# Mutating a minibinder against DNA polymerase III subunit chi

The target is DNA polymerase III subunit chi from Alphaproteobacteria.

Target sequence: MSEVRFYHLTRTSLDSALYGILEKAVGQGMRTVVDAGSPERAEQLSAQLWTVQPSGFLPHGTAKDGMPERQPIYIGENSENLNGATLLVMLGGQAPPDPEAFSLCCLVFEDRDADAVVLARKSWKSLKEAGGFLSYWQQGENGGWQKTA

Starting binder sequence: QLTEEEIEKIREKKRFVYKMFLKLEDNGPKNPEIFKKYKKKALEALDILIELSDEYSEKLNKIKKEIEEIR

Backbone model:
Amino acid sequence: MSEVRFYHLTRTSLDSALYGILEKAVGQGMRTVVDAGSPERAEQLSAQLWTVQPSGFLPHGTAKDGMPERQPIYIGENSENLNGATLLVMLGGQAPPDPEAFSLCCLVFEDRDADAVVLARKSWKSLKEAGGFLSYWQQGENGGWQKTA
Amino acid sequence: QLTEEEIEKIREKKRFVYKMFLKLEDNGPKNPEIFKKYKKKALEALDILIELSDEYSEKLNKIKKEIEEIR
């Protein structure tokens, strides 16, 4: 049964936290889909990921870049697995539509985004009632992740 | 302390480097003249990125070395 991790951001920005998650996934050999919810949001997130670490280089693509099957990270308008991903990242507290289609799903949401927090709580309840394998992670004082449920 | 212009330049050059890398994988064996052109453009953009990074970047220098060694 695939794990669904809830990443509650309390100390860092979405783009910084997401960069770290994606960089770690690449280091572990995991290909990733990020569901940005729309083509416009996918392009915005891609632009942020190219620059959030000025000295870094995190290869990824969007629909505009083409060749999805070649992307180690694909930032899409939905959760369709176009690049052979084993990791799905959902934003804004939205539950993955089919968590079993991936080995691991991460729901990343910002504490200061009240709508995302509300949606994340609803997603947790819905997935738990469906018998999901869930875990909840919060940022510690150093910005690292600590499992709290 | 990067300016907004420098940030945009970084974004533009990183996207360009990645685009050139993908083109090198697609066209290198089939068109040596285009390969040489793309390789040169990618390395020039990487030099700009490395200079804009105030400090040594292991990641960017590793990528530069990888591109230098493509065929």
């Amino acid at each position: 049964m695939s794990e669904v991790r809830f990443y509650h951001l309390t100390r860092t920005s979405l783009d910084s936290a997401l960069y770290g998650i994606l960089e770690k996934a690449v280091g572990q050999g995991m290909r990733t889909v990020v569901d940005a919810g729309s083509p416009e949001r996918a392009e915005q997130l891609s632009a942020q990921l190219w620059t959030v670490q000025p000295s870094g280089f995190l290869p990824h693509g969007t629909a505009k870049d083409g060749m999805p099957e070649r992307q180690p990270i694909y930032i899409g308008e939905n959760s369709e697995n176009l690049n052979g991903a084993t990791l799905l990242v959902m934003l804004g507290g939205q539950a993955p539509p089919d968590p079993e289609a991936f080995s691991l799903c991460c729901l990343v949401f910002e504490d200061r985004d009240a709508d995302a927090v509300v949606l994340a709580r609803k997603s947790w309840k819905s997935l738990k009632e469906a018998g999901g394998f869930l875990s909840y992670w919060q940022q510690g004082e150093n910005g690292g992740w600590q499992k709290t449920a | 302390q990067l300016t907004e212009e420098e940030i945009e330049k970084i974004r533009e050059k990183k996207r360009f480097v990645y685009k050139m890398f993908l083109k090198l994988e697609d066209n290198g064996p089939k068109n040596p003249e285009i390969f040489k052109k793309y390789k040169k453009k990618a390395l020039e953009a990487l030099d700009i990125l490395i200079e804009l990074s105030d400090e040594y970047s292991e990641k960017l220098n590793k990528i530069k070395k990888e591109i230098e060694e493509i065929r």

All structures and binding outcomes here are predicted, and none is measured.

## p.Arg15Lys + p.Asp26Tyr + p.Leu60Tyr

What do a lysine and two tyrosines do for the binder? Predicted affinity decreases sharply, so the starting design remains the template, the best design so far and the basis for each new mutant.

Lys15 still rests against target Trp50 but lacks arginine's salt bridge to target Asp65. Tyr26 gives up a salt bridge to target Arg70. Tyr60 adds hydrogen bonds to the target backbone at Pro54 and Gly56, while binder Ser57 loses its hold on target Ser55. Any of these changes could contribute.

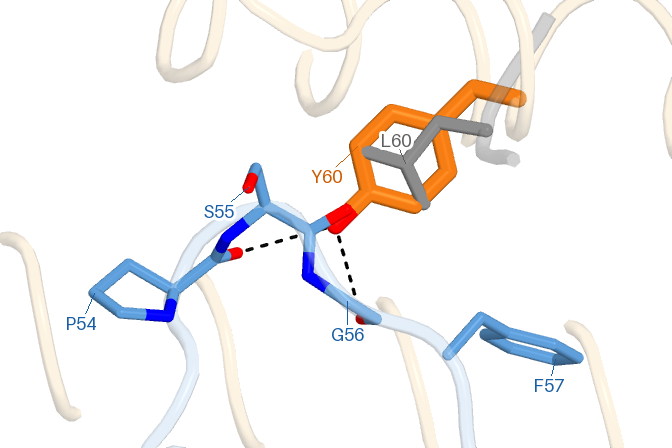
Binder p.Leu60Tyr beside target Pro54, Ser55, Gly56 and Phe57, with the old side chain gray, the new one orange and target residues blue. Dashes in these pictures mark polar contacts in a single prediction; some don't hold up in repeat predictions, and the text doesn't count them.

## p.Thr3Ser + p.Ile63Arg

How does a serine near the N-terminus fare alongside an arginine in helix 3? The pair decreases predicted affinity and is dropped.

Position 3 makes no lasting target contact either way, and Arg63 lies against target Phe57 just as isoleucine does. The contacts do not explain the decline.

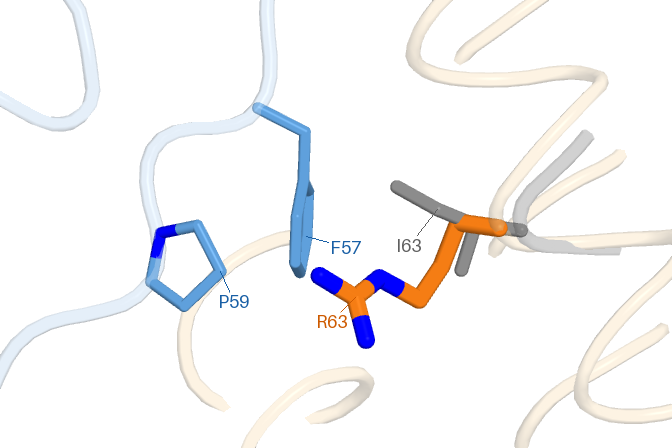
Binder p.Ile63Arg with target Phe57 and Pro59.

## p.Lys14Arg + p.Leu22Val + p.Leu60Tyr

What if Tyr60 comes with two conservative mutations in helix 1? Predicted affinity decreases steeply, and the template stays.

In the template, Lys14 hydrogen bonds to the target backbone at Trp50, Gln53, Pro54 and Gly56. Binder Leu22 meets target Met67, and binder Leu60 meets target Ser55 and Phe57. The mutant cannot be placed reliably, so its contacts are unknown. Arginine's broad, flat tip may fit poorly where lysine's compact amino group sits, but that mutation is not isolated.

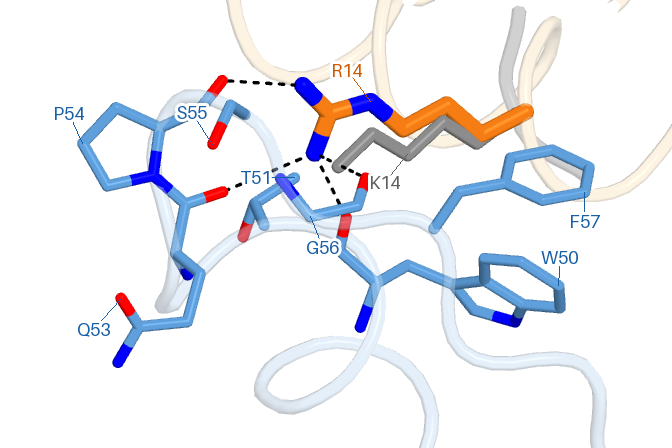
Binder p.Lys14Arg among target Trp50, Thr51 and the loop from Gln53 to Phe57.

## p.Ser53Ile

Does a binder loop serine benefit from becoming isoleucine? No, predicted affinity decreases, and serine is retained.

Binder Ser53 touches target Ser55, and isoleucine reaches target Pro54 as well. The extra contact does not account for the result, though a bulky, branched side chain may suit this loop less well.

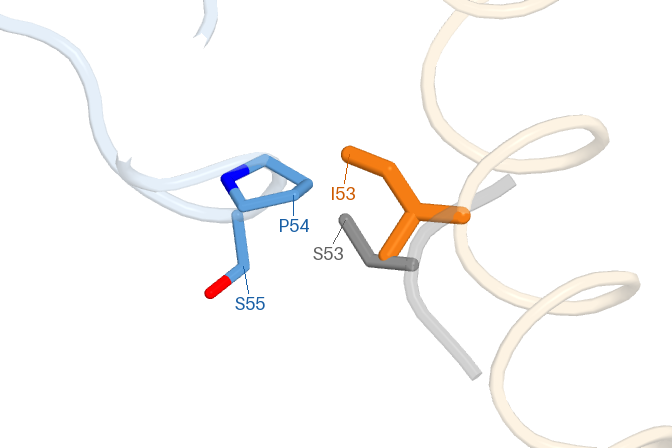
Binder p.Ser53Ile next to target Pro54 and Ser55.

## p.Ile7Leu + p.Ile10Val + p.Asp26Gly

What comes of replacing two isoleucines and an aspartate along helix 1? Predicted affinity increases, and this mutant becomes the template.

Leu7 preserves the contact with target Thr51, and position 10 still only grazes the target. Gly26 gives up the salt bridge to target Arg70, which now hydrogen bonds to the backbone of binder Leu22. Binder Lys59 gains contact with target Gly56, while binder Arg11 loses a hydrogen bond to the backbone of target Ala47. Removing the aspartate may let Arg70 settle differently, but no single mutation can take the credit.

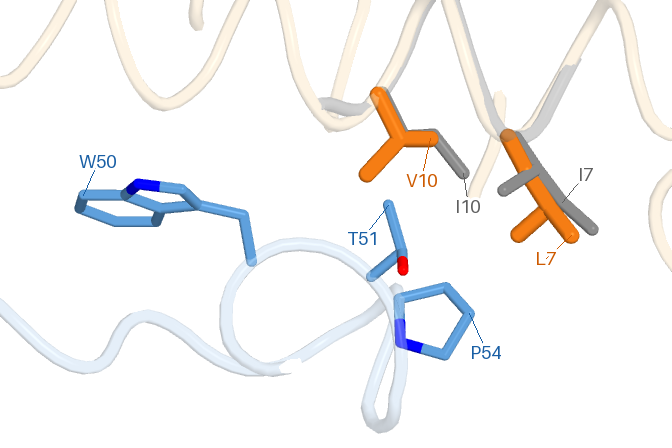
Binder p.Ile7Leu + p.Ile10Val near target Trp50, Thr51 and Pro54.

## p.Tyr18Asn

Can a small amide stand in for an aromatic ring midway along helix 1? It increases predicted affinity, so Asn18 joins the template.

Tyr18 lies against target Trp50, Phe57, Pro59, His60 and Gln71. Asparagine keeps the contacts with Trp50 and Pro59 and a hydrogen bond to Gln71, and adds a hydrogen bond to the backbone of His60. That polar match plausibly outweighs the lost bulk. Elsewhere, binder Lys23 meets target Met67, binder Arg11 leaves target Thr51, and binder Glu25 loses its salt bridge to target Arg70.

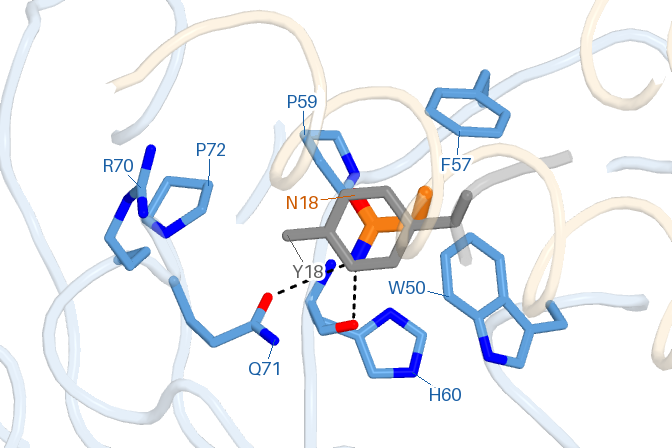
Binder p.Tyr18Asn with target residues including Trp50, Pro59, His60 and Gln71.

## p.Thr3Ser + p.Asn18His + p.Glu33Lys

How does histidine do at position 18, together with Ser3 and Lys33? Predicted affinity is about the same, and the template keeps Asn18.

His18 preserves the hydrogen bond to target Gln71. It trades the one to the target His60 backbone for packing against His60 and Phe57, perhaps an even exchange. Binder Lys23 loses touch with target Met67, and positions 3 and 33 have no steady partner on the target.

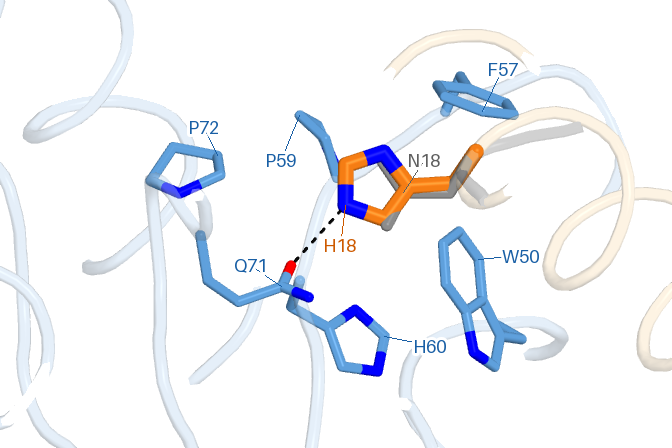
Binder p.Asn18His with target residues including Trp50, Phe57, His60 and Gln71.

## p.Leu7Ala + p.Glu55Leu

What follows from shortening Leu7 and making a loop glutamate hydrophobic? The result is a large decrease in predicted affinity, and neither mutation is kept.

Alanine scarcely reaches target Thr51, where leucine sits snugly. Binder position 55 only brushes target Ser55 before and after. A new salt bridge from binder Lys59 to target Glu23 does not rescue the mutant. Lost packing at position 7 is a plausible cause, although Leu55 may share the blame.

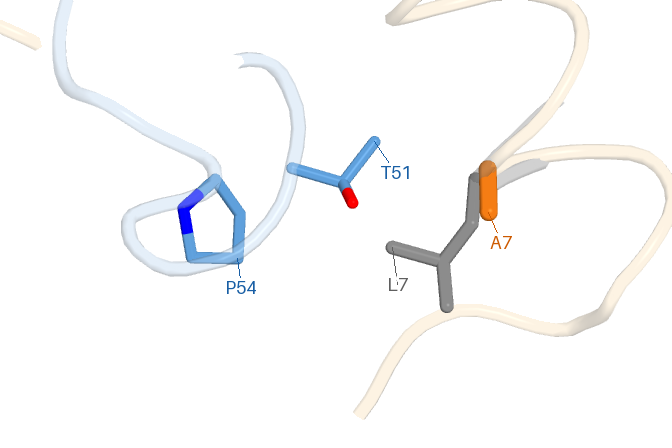
Binder p.Leu7Ala beside target Thr51 and Pro54.

## p.Val10Lys + p.Arg15Trp + p.Lys23Arg

Does helix 1 gain from three larger side chains? Predicted affinity decreases greatly, leaving the template as it is.

No dependable bound arrangement emerges for this mutant. In the template, Val10 skims the target, Lys23 touches target Met67, and Arg15 forms salt bridges with target Glu43 and Asp65. Tryptophan cannot supply that charge pairing, which may be part of the problem.

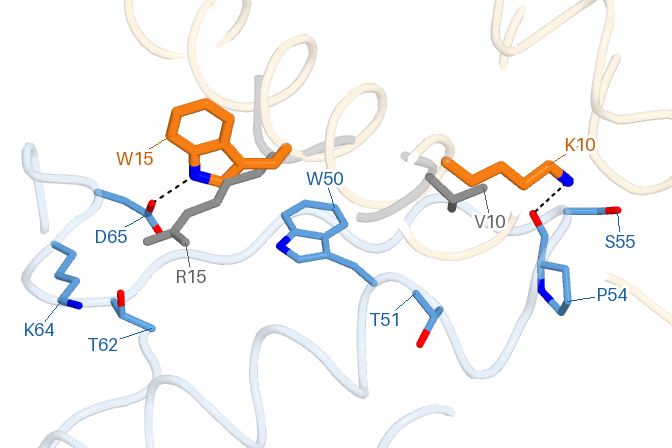
Binder p.Val10Lys + p.Arg15Trp with target residues including Trp50, Pro54 and Asp65.

## p.Arg15Leu + p.Lys59Arg

What about leucine at position 15 and arginine at 59? This mutant sharply decreases predicted affinity and is set aside.

Leu15 stays against target Trp50 but forfeits the salt bridges to target Glu43 and Asp65. Binder Asn18 also loses its hydrogen bond to target Gln71, and binder Lys23 leaves target Met67. Arg59 gains a salt bridge to target Glu23 and a hydrogen bond to the target Phe57 backbone, apparently too little to compensate.

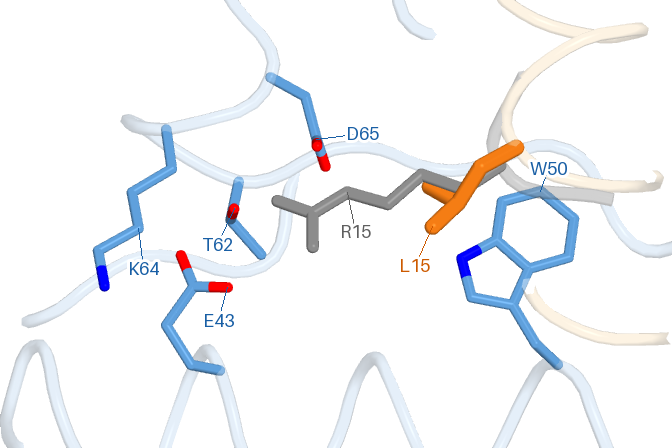
Binder p.Arg15Leu with target residues including Glu43, Trp50 and Asp65.

## p.Gly28Leu + p.Ile63Arg

How does Arg63 fare when paired with leucine in place of a loop glycine? Predicted affinity increases, and both mutations enter the template.

Leu28 lightly brushes target Arg70, where glycine makes no steady contact, and Arg63 takes over isoleucine's contact with target Phe57. Binder Leu22 gains contact with target Gln71 but loses its backbone hydrogen bond to Arg70, and binder Arg15 leaves target Trp50.

These shifts offer no clear explanation. Since p.Ile63Arg accompanies a decrease with another partner on the starting template, either Leu28 or the changed surroundings may make the difference.

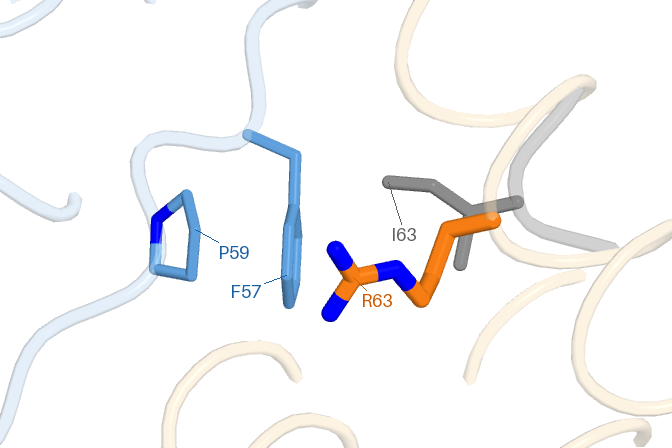
Binder p.Ile63Arg alongside target Phe57 and Pro59.

## p.Glu4Gln

Does removing a negative charge at the start of helix 1 matter? Predicted affinity holds roughly steady, and Glu4 stays.

Neither side chain makes lasting contact with the target, which fits the neutral result.

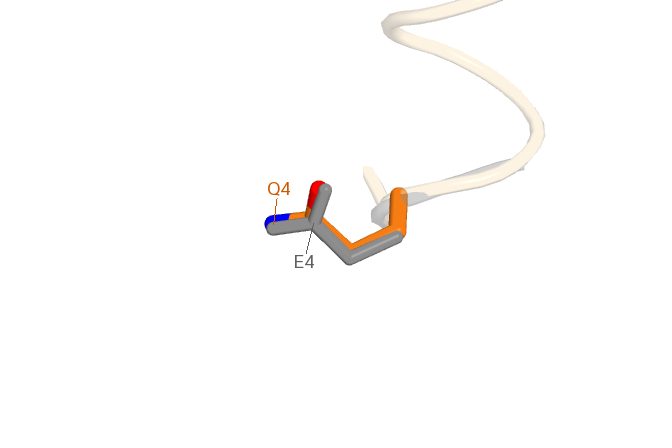
Binder p.Glu4Gln, with no target residue near enough to draw.

## p.Val17Ile + p.Gly26Glu

What happens with an extra carbon at position 17 and an acid back at 26? Predicted affinity decreases steeply, so both mutations are discarded.

Ile17 contacts target Phe57 as valine does. Glu26 only grazes target Met67 and Arg70 and forms no salt bridge. Binder Leu22, Lys23 and Lys59 lose their contacts with target Gln71, Met67 and Gly56, respectively. Such scattered losses suggest that either larger side chain could be shifting how the binder sits.

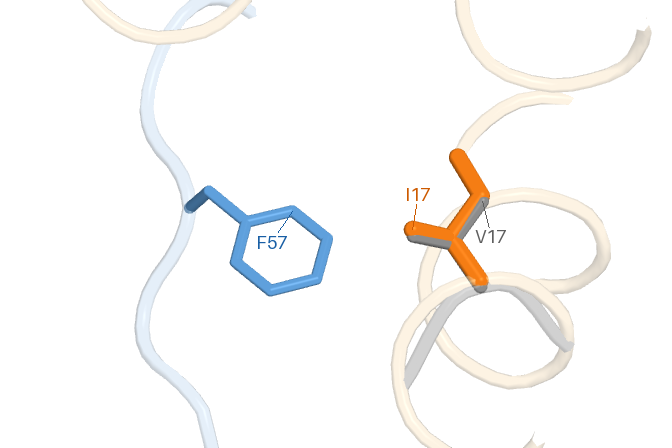
Binder p.Val17Ile beside target Phe57.

## p.Gln1Ser + p.Lys23Leu + p.Leu43Ile

What is the effect of mutating the N-terminus, helix 1 and helix 2 together? There is little change in predicted affinity, and the template stands.

Leu23 takes lysine's place against target Met67, while binder positions 1 and 43 stay out of steady contact. Binder Arg15 regains target Trp50 but loses its salt bridge to target Glu43 and its packing against target Asp65. Its salt bridge to Asp65 survives.

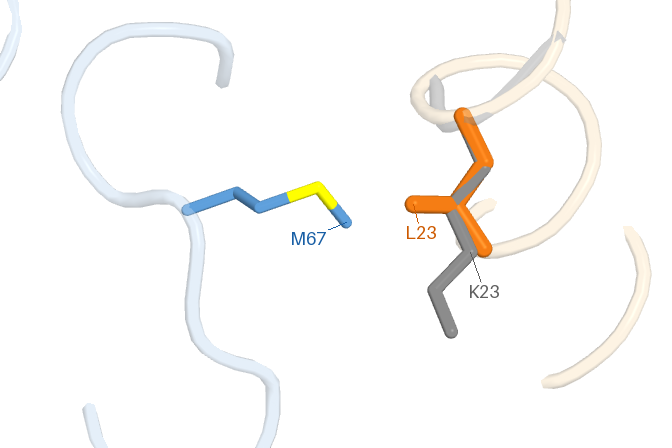
Binder p.Lys23Leu next to target Met67.

## p.Arg15Tyr

Can tyrosine do the job of Arg15? The swap decreases predicted affinity, so arginine remains.

Tyr15 touches target Asp65 and hydrogen bonds to it, but the salt bridges to that residue and target Glu43 are gone. Binder Asn18 loses its hydrogen bond to target Gln71, and binder Leu22 and Lys23 part from target Gln71 and Met67.

This single mutation gives the clearest evidence for Arg15. The mutants carrying lysine, tryptophan or leucine here also fare poorly, though each has other mutations. Arginine's reach and shape may therefore matter along with its charge.

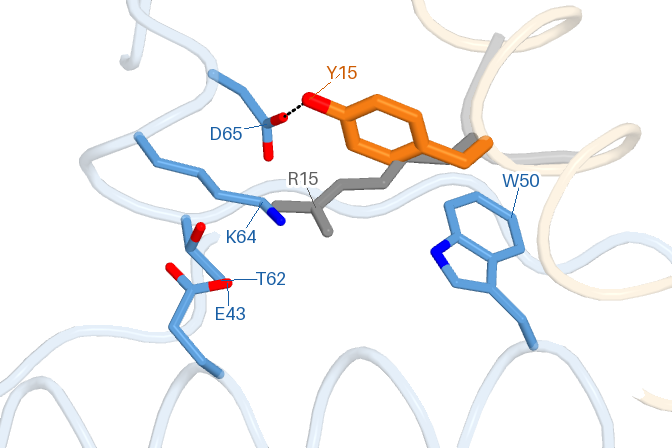
Binder p.Arg15Tyr with target residues including Glu43, Trp50 and Asp65.

## p.Lys23Leu

What does Leu23 do on its own? Predicted affinity is essentially unchanged, and the template keeps lysine.

Both side chains lean on target Met67, suggesting that this contact uses lysine's hydrocarbon stem and does not need its charge.

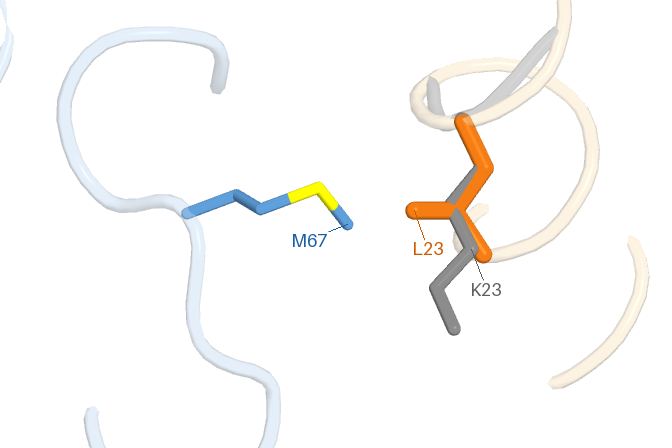
Binder p.Lys23Leu with target Met67.

## The resulting binder and what the target favors

The best design overall carries p.Ile7Leu + p.Ile10Val + p.Tyr18Asn + p.Asp26Gly + p.Gly28Leu + p.Ile63Arg. Its predicted affinity increases greatly over the start, and its interface is modelled with confidence.

Final binder sequence: QLTEEELEKVREKKRFVNKMFLKLEGNLPKNPEIFKKYKKKALEALDILIELSDEYSEKLNKRKKEIEEIR

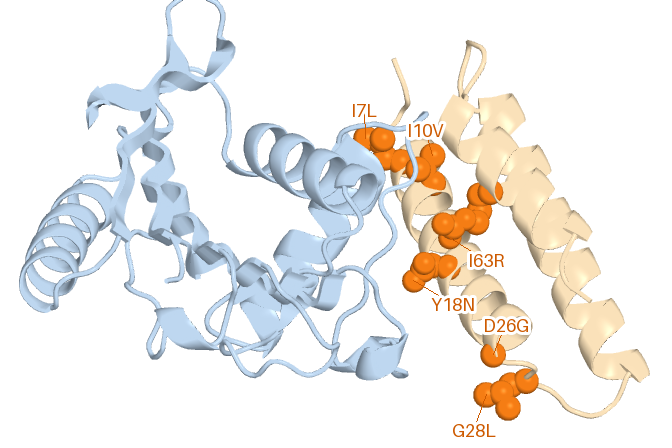
The whole final complex, with the target pale blue, the binder pale orange and side chains that differ from the start as orange spheres.

The predictions favor a binder whose first helix brings well-matched polar groups to the target. Lys14 hydrogen bonds to the target backbone from Trp50 into the following loop, and Arg15 pairs with target Asp65 and Glu43. At position 18, asparagine bonds to target His60 and Gln71 and outperforms tyrosine, while histidine appears comparable to asparagine.

Packing surrounds these polar contacts. Binder Leu7 and Arg11 cover target Thr51, and binder Leu22 lies against target Met67, Arg70 and Gln71. Binder Val17, Leu60 and Arg63 gather around target Phe57. Position 23 accepts either lysine or leucine.

The predictions argue most directly against replacing binder Arg15 or putting isoleucine at binder position 53. More tentatively, because these mutations come in combinations, they disfavor arginine at 14, alanine at 7, tyrosine at 60, and isoleucine at 17 with glutamate at 26. Across these mutants, added bulk or a new salt bridge is no guarantee of higher predicted affinity, and a smaller side chain that meets the target's backbone can do more.